The target was gluconokinase from Actinomycetes.

Target sequence: MRADSIRQSAPRIVVMGVSGCGKSTIGEALGQLLGLPFADADDFHSAANIAKMTGGTSLTDVNRWPWLDAVGQWLGEHDSGAVVACSALRSTYRDRIRTHCPDAYFVHLAGPIVLAVRRVGARRDHYMPSTLVGSQYDTLEALHDEESGTTISFDQPRDAVLEELLVVLNGGARP

Starting minibinder sequence: MTKKQIFKKALKVYDDMAEMGMSESFIYRILFNMLKNYLKEKKGVDDVSDELVKEFIEEFFPYLLEVKENGGDFDDD

Predicted structure:
């Protein structure tokens, strides 16, 4: 089975993209299919940084790098593979993760802004303006050719995203 | 602290979280707790209801949209 072959390679995967792209949904489902641990990068913010944000203190580069270090360290310590959902919008953020996990494989869930806006706006448990999605598209730097990873459209059903991803992970080529 | 002052602080933190790529739900939670703390301090109480905080955060989002539409140069008088 394709999943067994992928699991044996012990992949360390970062599912990345803007708000509304489905990184946690796809990442969690991928972890289940491969039998690998899954984490969300938002769970790695330090108590000190959470207190600063909650107290209204602006964050600096000094605050963001420890967060990305924690994500990279968590991913890299999993000798049998793991999946993390992390927006990883800038190449320098991805570089920081790679300092702790040089073989990190980035899966960029890419798609049209109008669909990402629609998905964020459909949340039932809280209101969040769609301007967040716009800001994140402005920040987003697509994967460079030299970066280990792949870009997959989120403008398709979840199962189609997962199937395309499994094909890429199993050999880097479509059957 | 005035409502406008806390809204300016909240906007600054929102911009930082957005640039770092934090999720919408995480950003909402941080803003919720920030504004909850403001309301507790403003009213001199140990707790406020979630519904009061939700009503207050719903005042913040129109402010945020107005600032973003005007290029981020919104001034109070």
């Amino acid at each position: 089975m394709r999943a067994d072959s992928i699991r044996q390679s012990a992949p360390r995967i970062v599912v990345m993209g803007v708000s509304g792209c489905g990184k946690s949904t796809i990442g969690e489902a991928l972890g289940q299919l491969l039998g690998l641990p899954f984490a969300d990068a938002d769970d790695f913010h330090s108590a000190a940084n959470i207190a600063k944000m909650t107290g209204g203190t602006s964050l600096t580069d000094v605050n963001r790098w420890p967060w990305l270090d924690a994500v990279g360290q968590w991913l890299g310590e999993h000798d049998s593979g793991a999946v993390v959902a992390c927006s990883a919008l800038r190449s320098t953020y991805r570089d920081r993760i790679r300092t702790h996990c040089p073989d990190a494989y980035f899966v960029h869930l890419a798609g049209p802004i109008v669909l990402a806006v629609r998905r964020v706006g459909a949340r039932r448990d809280h209101y969040m303006p769609s301007t967040l999605v716009g800001s994140q598209y402005d920040t987003l730097e697509a994967l460079h050719d030299e970066e280990s990873g792949t870009t997959i459209s989120f403008d398709q059903p979840r199962d189609a995203v997962l199937e395309e991803l499994l094909v890429v992970l199993n050999g880097g080529a479509r059957p | 602290m005035t409502k406008k002052q806390i809204f300016k602080k909240a906007l600054k933190v929102y911009d930082d979280m957005a640039e770092m790529g934090m999720s919408e739900s995480f950003i909402y939670r941080i803003l919720f707790n920030m504004l909850k703390n403001y309301l507790k301090e403003k009213k001199g109480v140990d707790d406020v209801s979630d519904e009061l905080v939700k009503e207050f955060i719903e005042e913040f989002f129109p402010y945020l949209l107005e600032v973003k539409e005007n290029g981020g140069d919104f001034d109070d008088d």

All structures and binding outcomes described here came from computation, and none was measured.

## Mutant 1: positions 28 and 61

With serine in place of Tyr28 and tryptophan in place of Phe61, the mutant was about as good a predicted binder as its parent, the starting design. On the binder's second helix, serine gave up most of tyrosine's contact with the target's His126 and Met128. On the third, tryptophan kept phenylalanine's contacts with target residues 127 to 129 and added a hydrogen bond to the His126 backbone. Loss and gain may have cancelled, and neither substitution was kept.

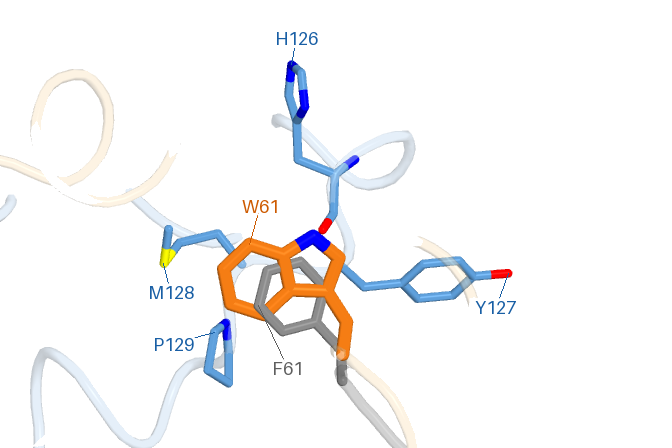
Tryptophan in place of Phe61 beside the target's His126, Tyr127, Met128 and Pro129, with the old side chain gray, the new one orange and target residues blue. Throughout, dashed lines are the polar contacts of just the one model drawn; the description keeps to bonds found in a majority of the models.

## Mutant 2: positions 26 and 65

Aspartate in place of Phe26, together with isoleucine in place of Leu65, gave a far poorer predicted binder. In the parent, the second helix's Phe26 lay against the target's Asp42, His45 and Met53, and the third helix's Leu65 touched its Pro129. The mutant could not be placed reliably on the target, so its contacts were unknown and the two effects could not be separated.

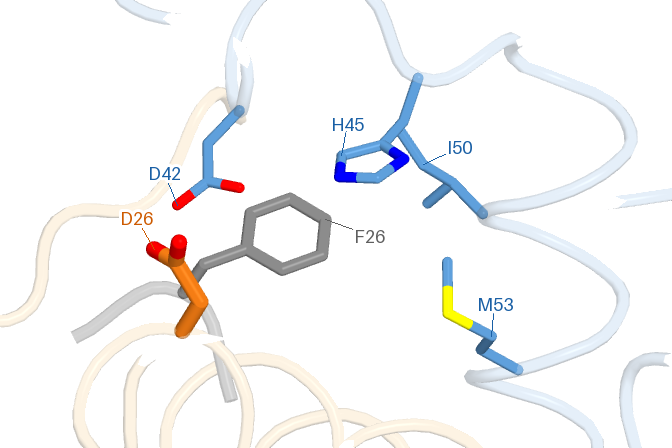
Aspartate in place of Phe26, overlaid on the parent's pose near the target's Asp42, His45 and Met53.

## Mutant 3: position 18

Threonine in place of Ala18 left an equally good predicted binder, or nearly so. Alanine, on the first helix, had only grazed the target. Threonine reached the target's Leu132, and its backbone hydrogen-bonded to Gln136. The position apparently had room for a small branched side chain without rewarding it, and alanine stayed.

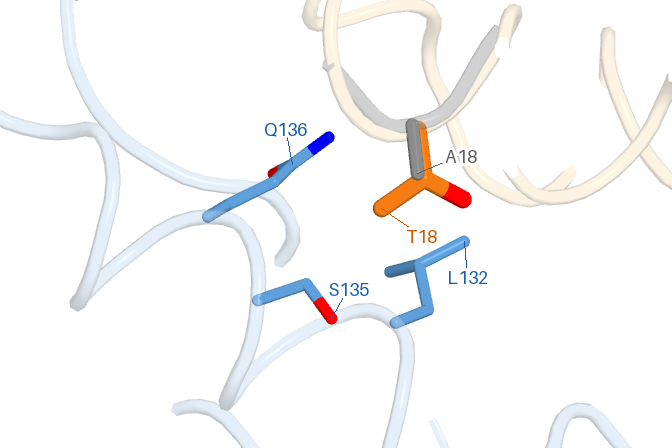
Threonine in place of Ala18 near the target's Leu132, Ser135 and Gln136.

## Mutant 4: position 26

On its own, aspartate in place of Phe26 made a far poorer predicted binder. Again no reliable complex emerged, so this substitution was enough to account for mutant 2. It probably both removed the ring's contact with the target's His45 and Met53 and brought a negative charge close to the target's Asp42.

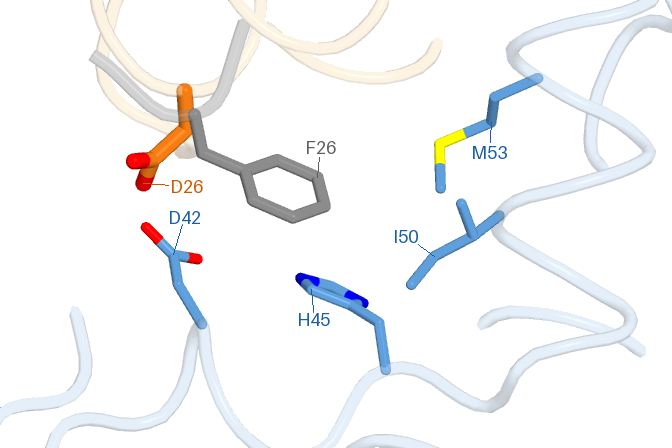
Aspartate in place of Phe26, superimposed on the parent's pose beside the target's Asp42, His45, Ile50 and Met53.

## Mutant 5: positions 26 and 34

The mutant with tyrosine in place of both Phe26 and Met34 was a poorer predicted binder. Tyr26 still met the target's His45 and reached Ile50, but left Asp42 and Met53. Further along the helix, Tyr34 added the target's Gly55 to methionine's contacts with Thr54 and Gly56. The extra hydroxyl may have displaced the ring at 26, although the bulk at 34 could also have been responsible.

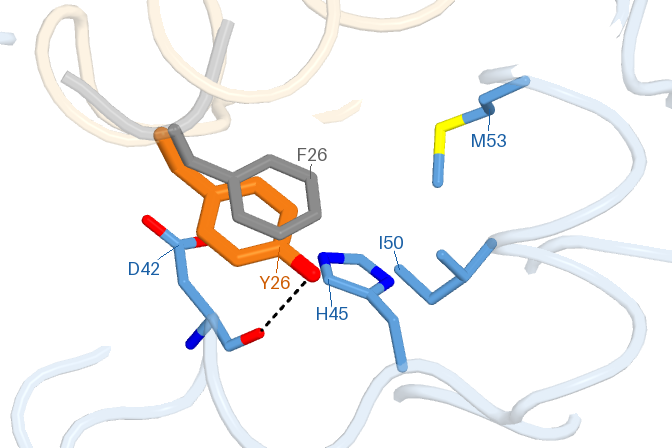
Tyrosine in place of Phe26 among the target's Asp42, His45, Ile50 and Met53.

## Mutant 6: positions 19 and 33

Asparagine in place of Glu19 and alanine in place of Asn33 yielded a comparable predicted binder, which was not kept. The neutral Asn19, at the end of the first helix, lost glutamate's salt bridges to the target's Arg64 and Arg90. On the second helix, Ala33 and Ile30 settled against the target's Thr54. Either this closer fit compensated, or the salt bridges were worth little, as is common for ion pairs that compete with water.

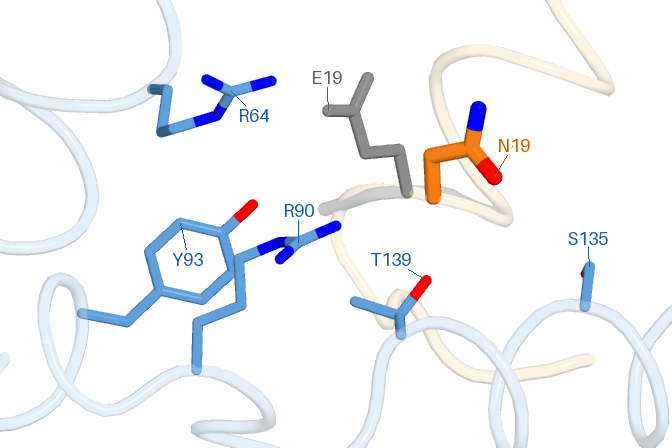
Asparagine in place of Glu19 near the target's Arg64, Arg90 and Tyr93.

## Mutant 7: positions 19 and 24

A better predicted binder resulted from aspartate in place of both Glu19 and Glu24. Asp19 preserved the salt bridges to the target's Arg64 and Arg90. Asp24, at the start of the second helix, kept the bridge to the target's Arg123, bonded to Ser19 through its backbone and gained a hydrogen bond to His126. Shorter acids have less flexibility to lose on binding, which may have helped. This mutant became the parent.

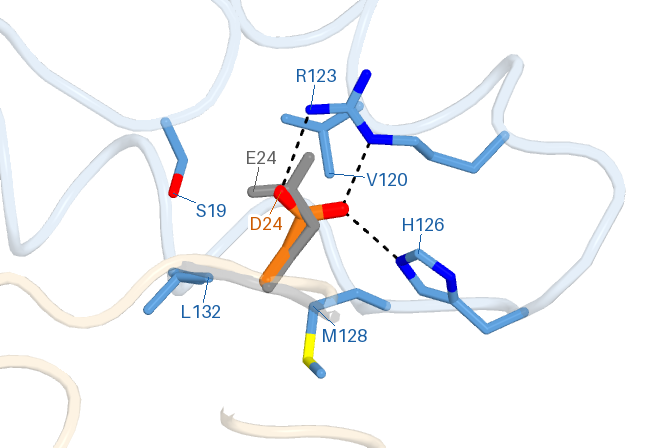
Aspartate in place of Glu24 beside the target's Ser19, Arg123, His126 and Met128.

## Mutant 8: positions 28 and 33

Asparagine in place of Tyr28, combined with valine in place of Asn33, produced a poorer predicted binder. Val33 made contact with the target's Thr54, but Asn28 only brushed His126 and Met128, where the ring had rested. The binder's Asp24 also lost its backbone bond to the target's Ser19. As in mutant 1, a small residue at 28 shed contact, this time without a tryptophan at 61 that might have compensated.

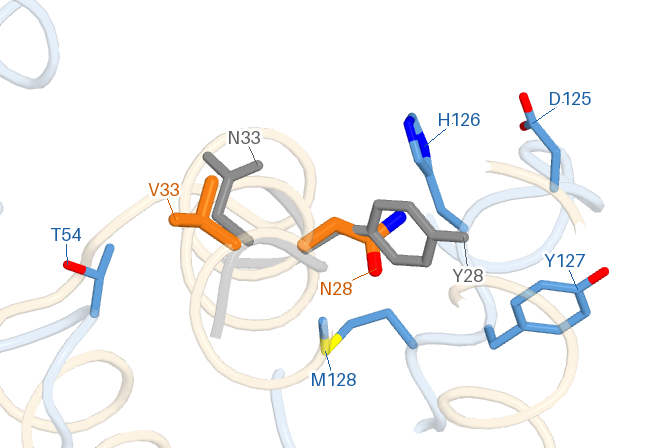
Asparagine in place of Tyr28 and valine in place of Asn33, with the target's Thr54, His126 and Met128.

## Mutant 9: positions 14 and 34

With phenylalanine in place of Tyr14 and leucine in place of Met34, the design became a better predicted binder. Phe14, on the first helix, stayed against the target's Leu132 while giving up tyrosine's hydrogen bond to that residue's backbone. Leu34 retained methionine's contacts with the target's Thr54 and Gly56. Meanwhile the binder's Ala18 and Asp19 gained hydrogen bonds to the target's Gln136 and Tyr93, respectively, suggesting that the first helix sat more favorably. Both substitutions were carried forward.

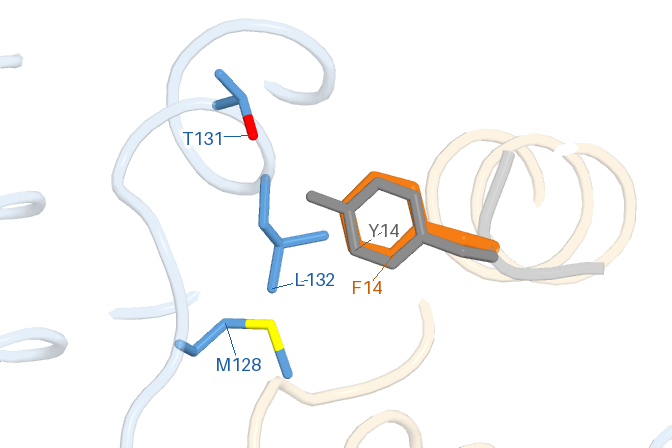
Phenylalanine in place of Tyr14 near the target's Met128, Thr131 and Leu132.

## Mutant 10: positions 16 and 22

This mutant carried glutamate in place of Asp16 and leucine in place of Met22, and was a far poorer predicted binder. Glu16 kept the hydrogen bonds to the target's Ser58 and Leu59 backbone, but both it and the binder's Met20 lost nonpolar contact with Leu59. In the loop after the first helix, Leu22 still touched the target's His45 but exchanged Met53 for Trp67. Either the longer acid or the branched leucine may have spoiled a close fit.

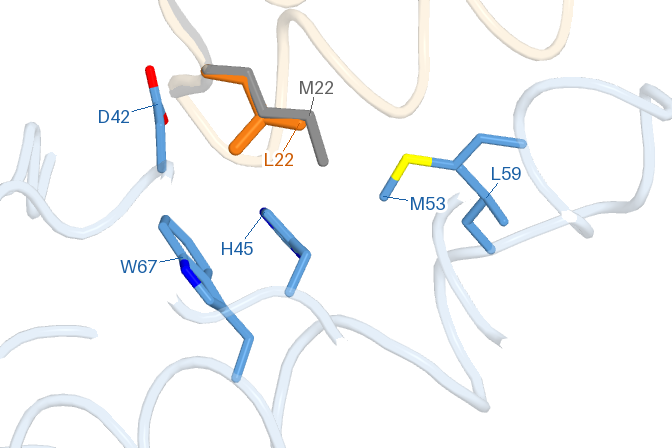
Leucine in place of Met22 among the target's His45, Met53, Leu59 and Trp67.

## Mutant 11: positions 14 and 20

Methionine in place of Phe14 and glutamate in place of Met20 made the design a far poorer predicted binder. Met14 still touched the target's Leu132. Glu20, at the tip of the first helix, formed a salt bridge with the target's Arg64 but abandoned Leu59 and Trp67, and the binder's neighboring Asp19 lost its own salt bridges. The likelier cause was the new charge, which faced nonpolar side chains and may have competed for the arginine.

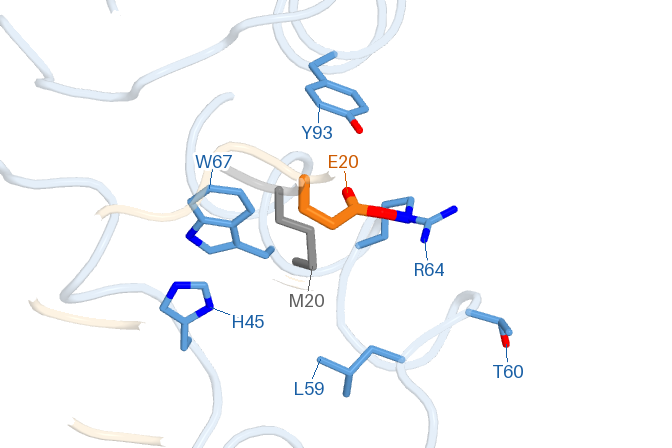
Glutamate in place of Met20 beside the target's Leu59, Arg64 and Trp67.

## Mutant 12: position 20

Tryptophan in place of Met20 gave a better predicted binder. The indole ring retained methionine's contacts with the target's Leu59, Arg64 and Trp67 and extended to His45 and Asn63. Since nothing else was substituted, the gain belonged to this residue, whose broad, rigid surface probably filled the site more completely. The mutant became the new parent.

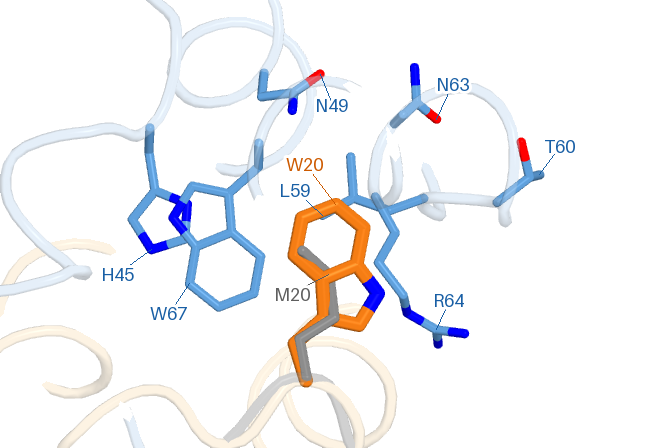
Tryptophan in place of Met20 among the target's His45, Leu59, Asn63, Arg64 and Trp67.

## Mutant 13: positions 20 and 23

Leucine in place of Trp20, paired with arginine in place of Ser23, led to a far poorer predicted binder. Leu20 picked up the target's Tyr93 but lost His45, Leu59 and Asn63. In the binder's loop, Arg23 traded serine's side-chain hydrogen bond to the target's Asp42 for salt bridges to Asp40 and Asp42, while the second helix lost contact with the target's Thr54. The new ion pairs apparently could not offset an emptier site at 20, and the long arginine may itself have shifted the binder.

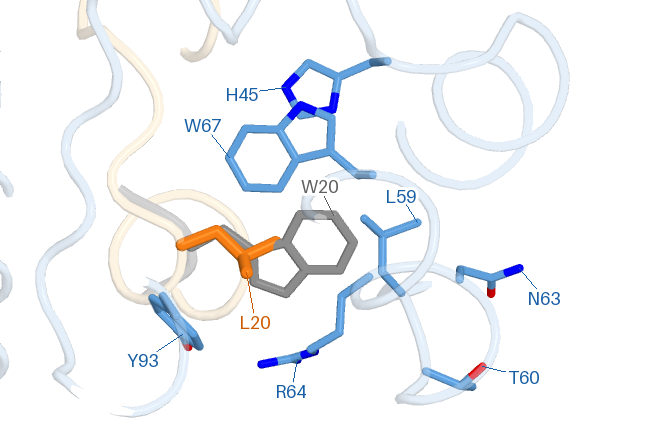
Leucine in place of Trp20 near the target's His45, Leu59, Arg64, Trp67 and Tyr93.

## Mutant 14: positions 19 and 22

With glutamate in place of Asp19 and valine in place of Met22, the mutant was a poorer predicted binder. Glu19 maintained the salt bridges but lost aspartate's side-chain hydrogen bond to the target's Tyr93. Val22 kept the backbone bond to the target's Gln136, yet no longer reached His45 or Met53. As with leucine in mutant 10, a branched residue at 22 failed to reproduce methionine's contacts.

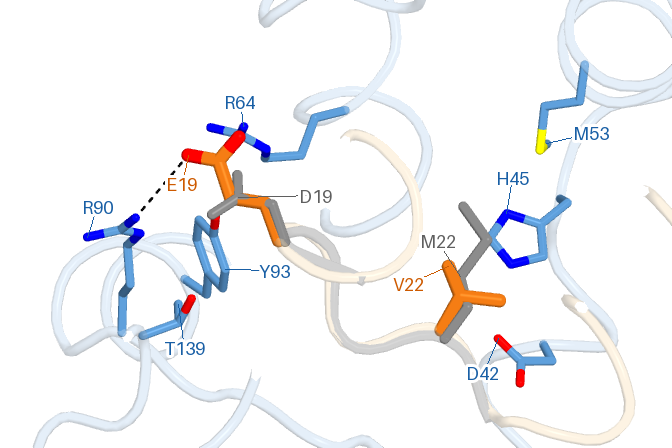
Glutamate in place of Asp19 and valine in place of Met22, with the target's His45, Met53, Arg64, Arg90 and Tyr93.

## Mutant 15: positions 27 and 65

A far poorer predicted binder came from glutamate in place of Ile27 and lysine in place of Leu65. Isoleucine, on the second helix, had spanned the target's Met128 and Leu132, whereas glutamate touched only Met128. Leu65 had been marginal in this parent, and lysine made no lasting contact. A charge against the target's nonpolar patch was the more plausible cause, though it was not tested alone.

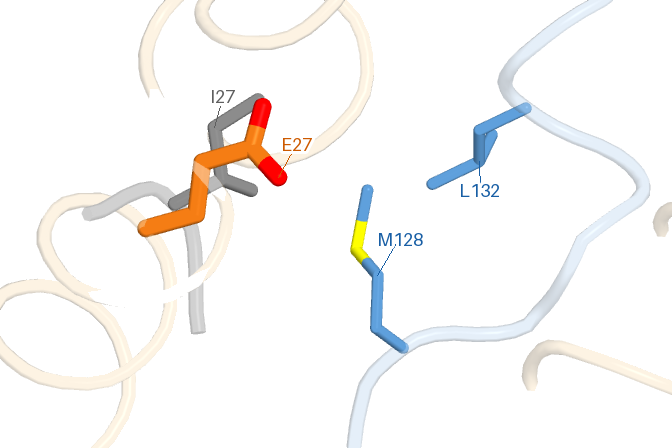
Glutamate in place of Ile27 facing the target's Met128 and Leu132.

## Mutant 16: position 19

Glutamate in place of Asp19, by itself, was about as good a predicted binder as the parent, and aspartate was retained. The salt bridges to the target's Arg64 and Arg90 persisted, and losing the side-chain bond to Tyr93 cost little. This pointed to Val22 as the liability in mutant 14, and suggested that Asp24 had supplied the gain in mutant 7.

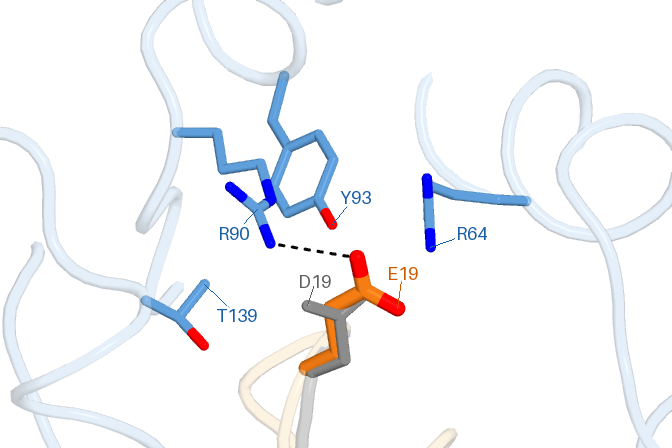
Glutamate in place of Asp19 beside the target's Arg64, Arg90 and Tyr93.

## Mutant 17: positions 16 and 64

Asparagine in place of Asp16 and lysine in place of Leu64 created a far poorer predicted binder. Asn16 still bonded to the target's Leu59 backbone but lost the hydrogen bond to Ser58, perhaps because an amide is a weaker acceptor than a carboxylate. The binder's Lys64, on the third helix, hardly met the target, much like the leucine before it. The binder's Asp19 and Asp24 also lost polar contacts, but these changes did not fully explain so large a decline.

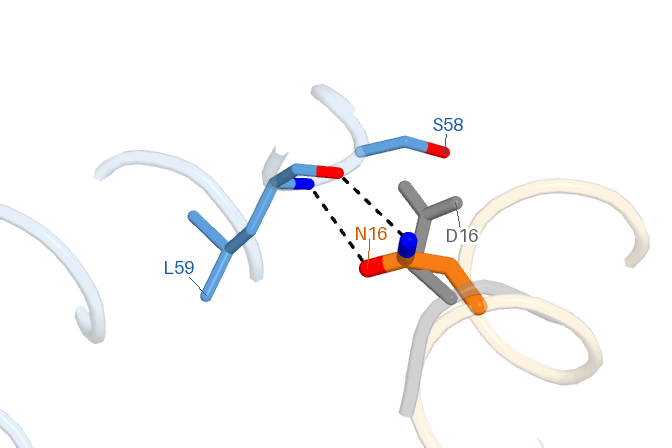
Asparagine in place of Asp16 next to the target's Ser58 and Leu59.

## Mutant 18: positions 13 and 64

The mutant bearing tyrosine in place of Val13 and arginine in place of Leu64 was a far poorer predicted binder. Tyr13 gained hydrogen bonds to the backbone of the target's Gly56 and Thr57, and the binder's Arg64 gained one to Thr131. However, the binder's Asp16 lost its bonds to the target's Ser58 and Leu59, and its Met17 left the target's Met53. The large ring may have wedged the first helix away from this loop. Alternatively, as in mutant 17, a charge at 64 may have disturbed the binder's fold.

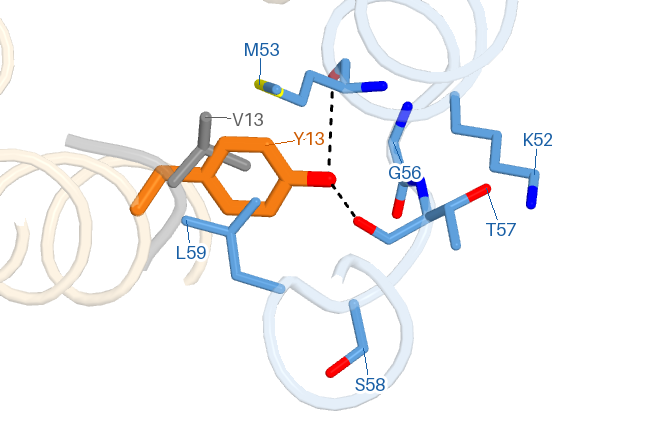
Tyrosine in place of Val13 beside the target's Met53, Gly56, Thr57, Ser58 and Leu59.

## The resulting design

Mutant 12 was the best design, and a far better predicted binder than the starting one. It carried phenylalanine in place of Tyr14, aspartate in place of Glu19 and Glu24, tryptophan in place of Met20, and leucine in place of Met34.

Final sequence: MTKKQIFKKALKVFDDMADWGMSDSFIYRILFNLLKNYLKEKKGVDDVSDELVKEFIEEFFPYLLEVKENGGDFDDD

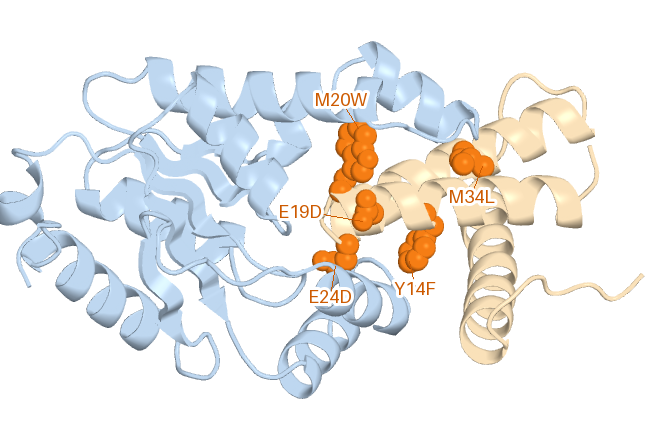
The whole final complex, with the target pale blue, the binder pale orange and the side chains that differ from the start as orange spheres.

The predictions favored an interface centered on the binder's first two helices and the loop between them. The clearest preferences were tryptophan at 20, against the target's His45, Leu59 and Trp67, and phenylalanine at 26, against His45 and Met53. Paired substitutions gave less direct support to nonpolar binder residues around them: a compact valine at 13, phenylalanine at 14, an unbranched methionine at 22, isoleucine at 27 and leucine at 34, along with an aromatic ring at 28.

Among the binder's polar positions, the predictions favored aspartate at 16 for the target's Ser58 and Leu59 backbone, and aspartate at 24 for its Arg123 and His126. Either acid served at 19, opposite the target's Arg64 and Arg90. The changes to avoid were an acid at 26 and, on the evidence of double mutants, acids at 20 or 27, a large ring at 13, arginine at 23 and positive charges at 64 or 65. New salt bridges and hydrogen bonds did not rescue predicted binding when established contacts were lost alongside them.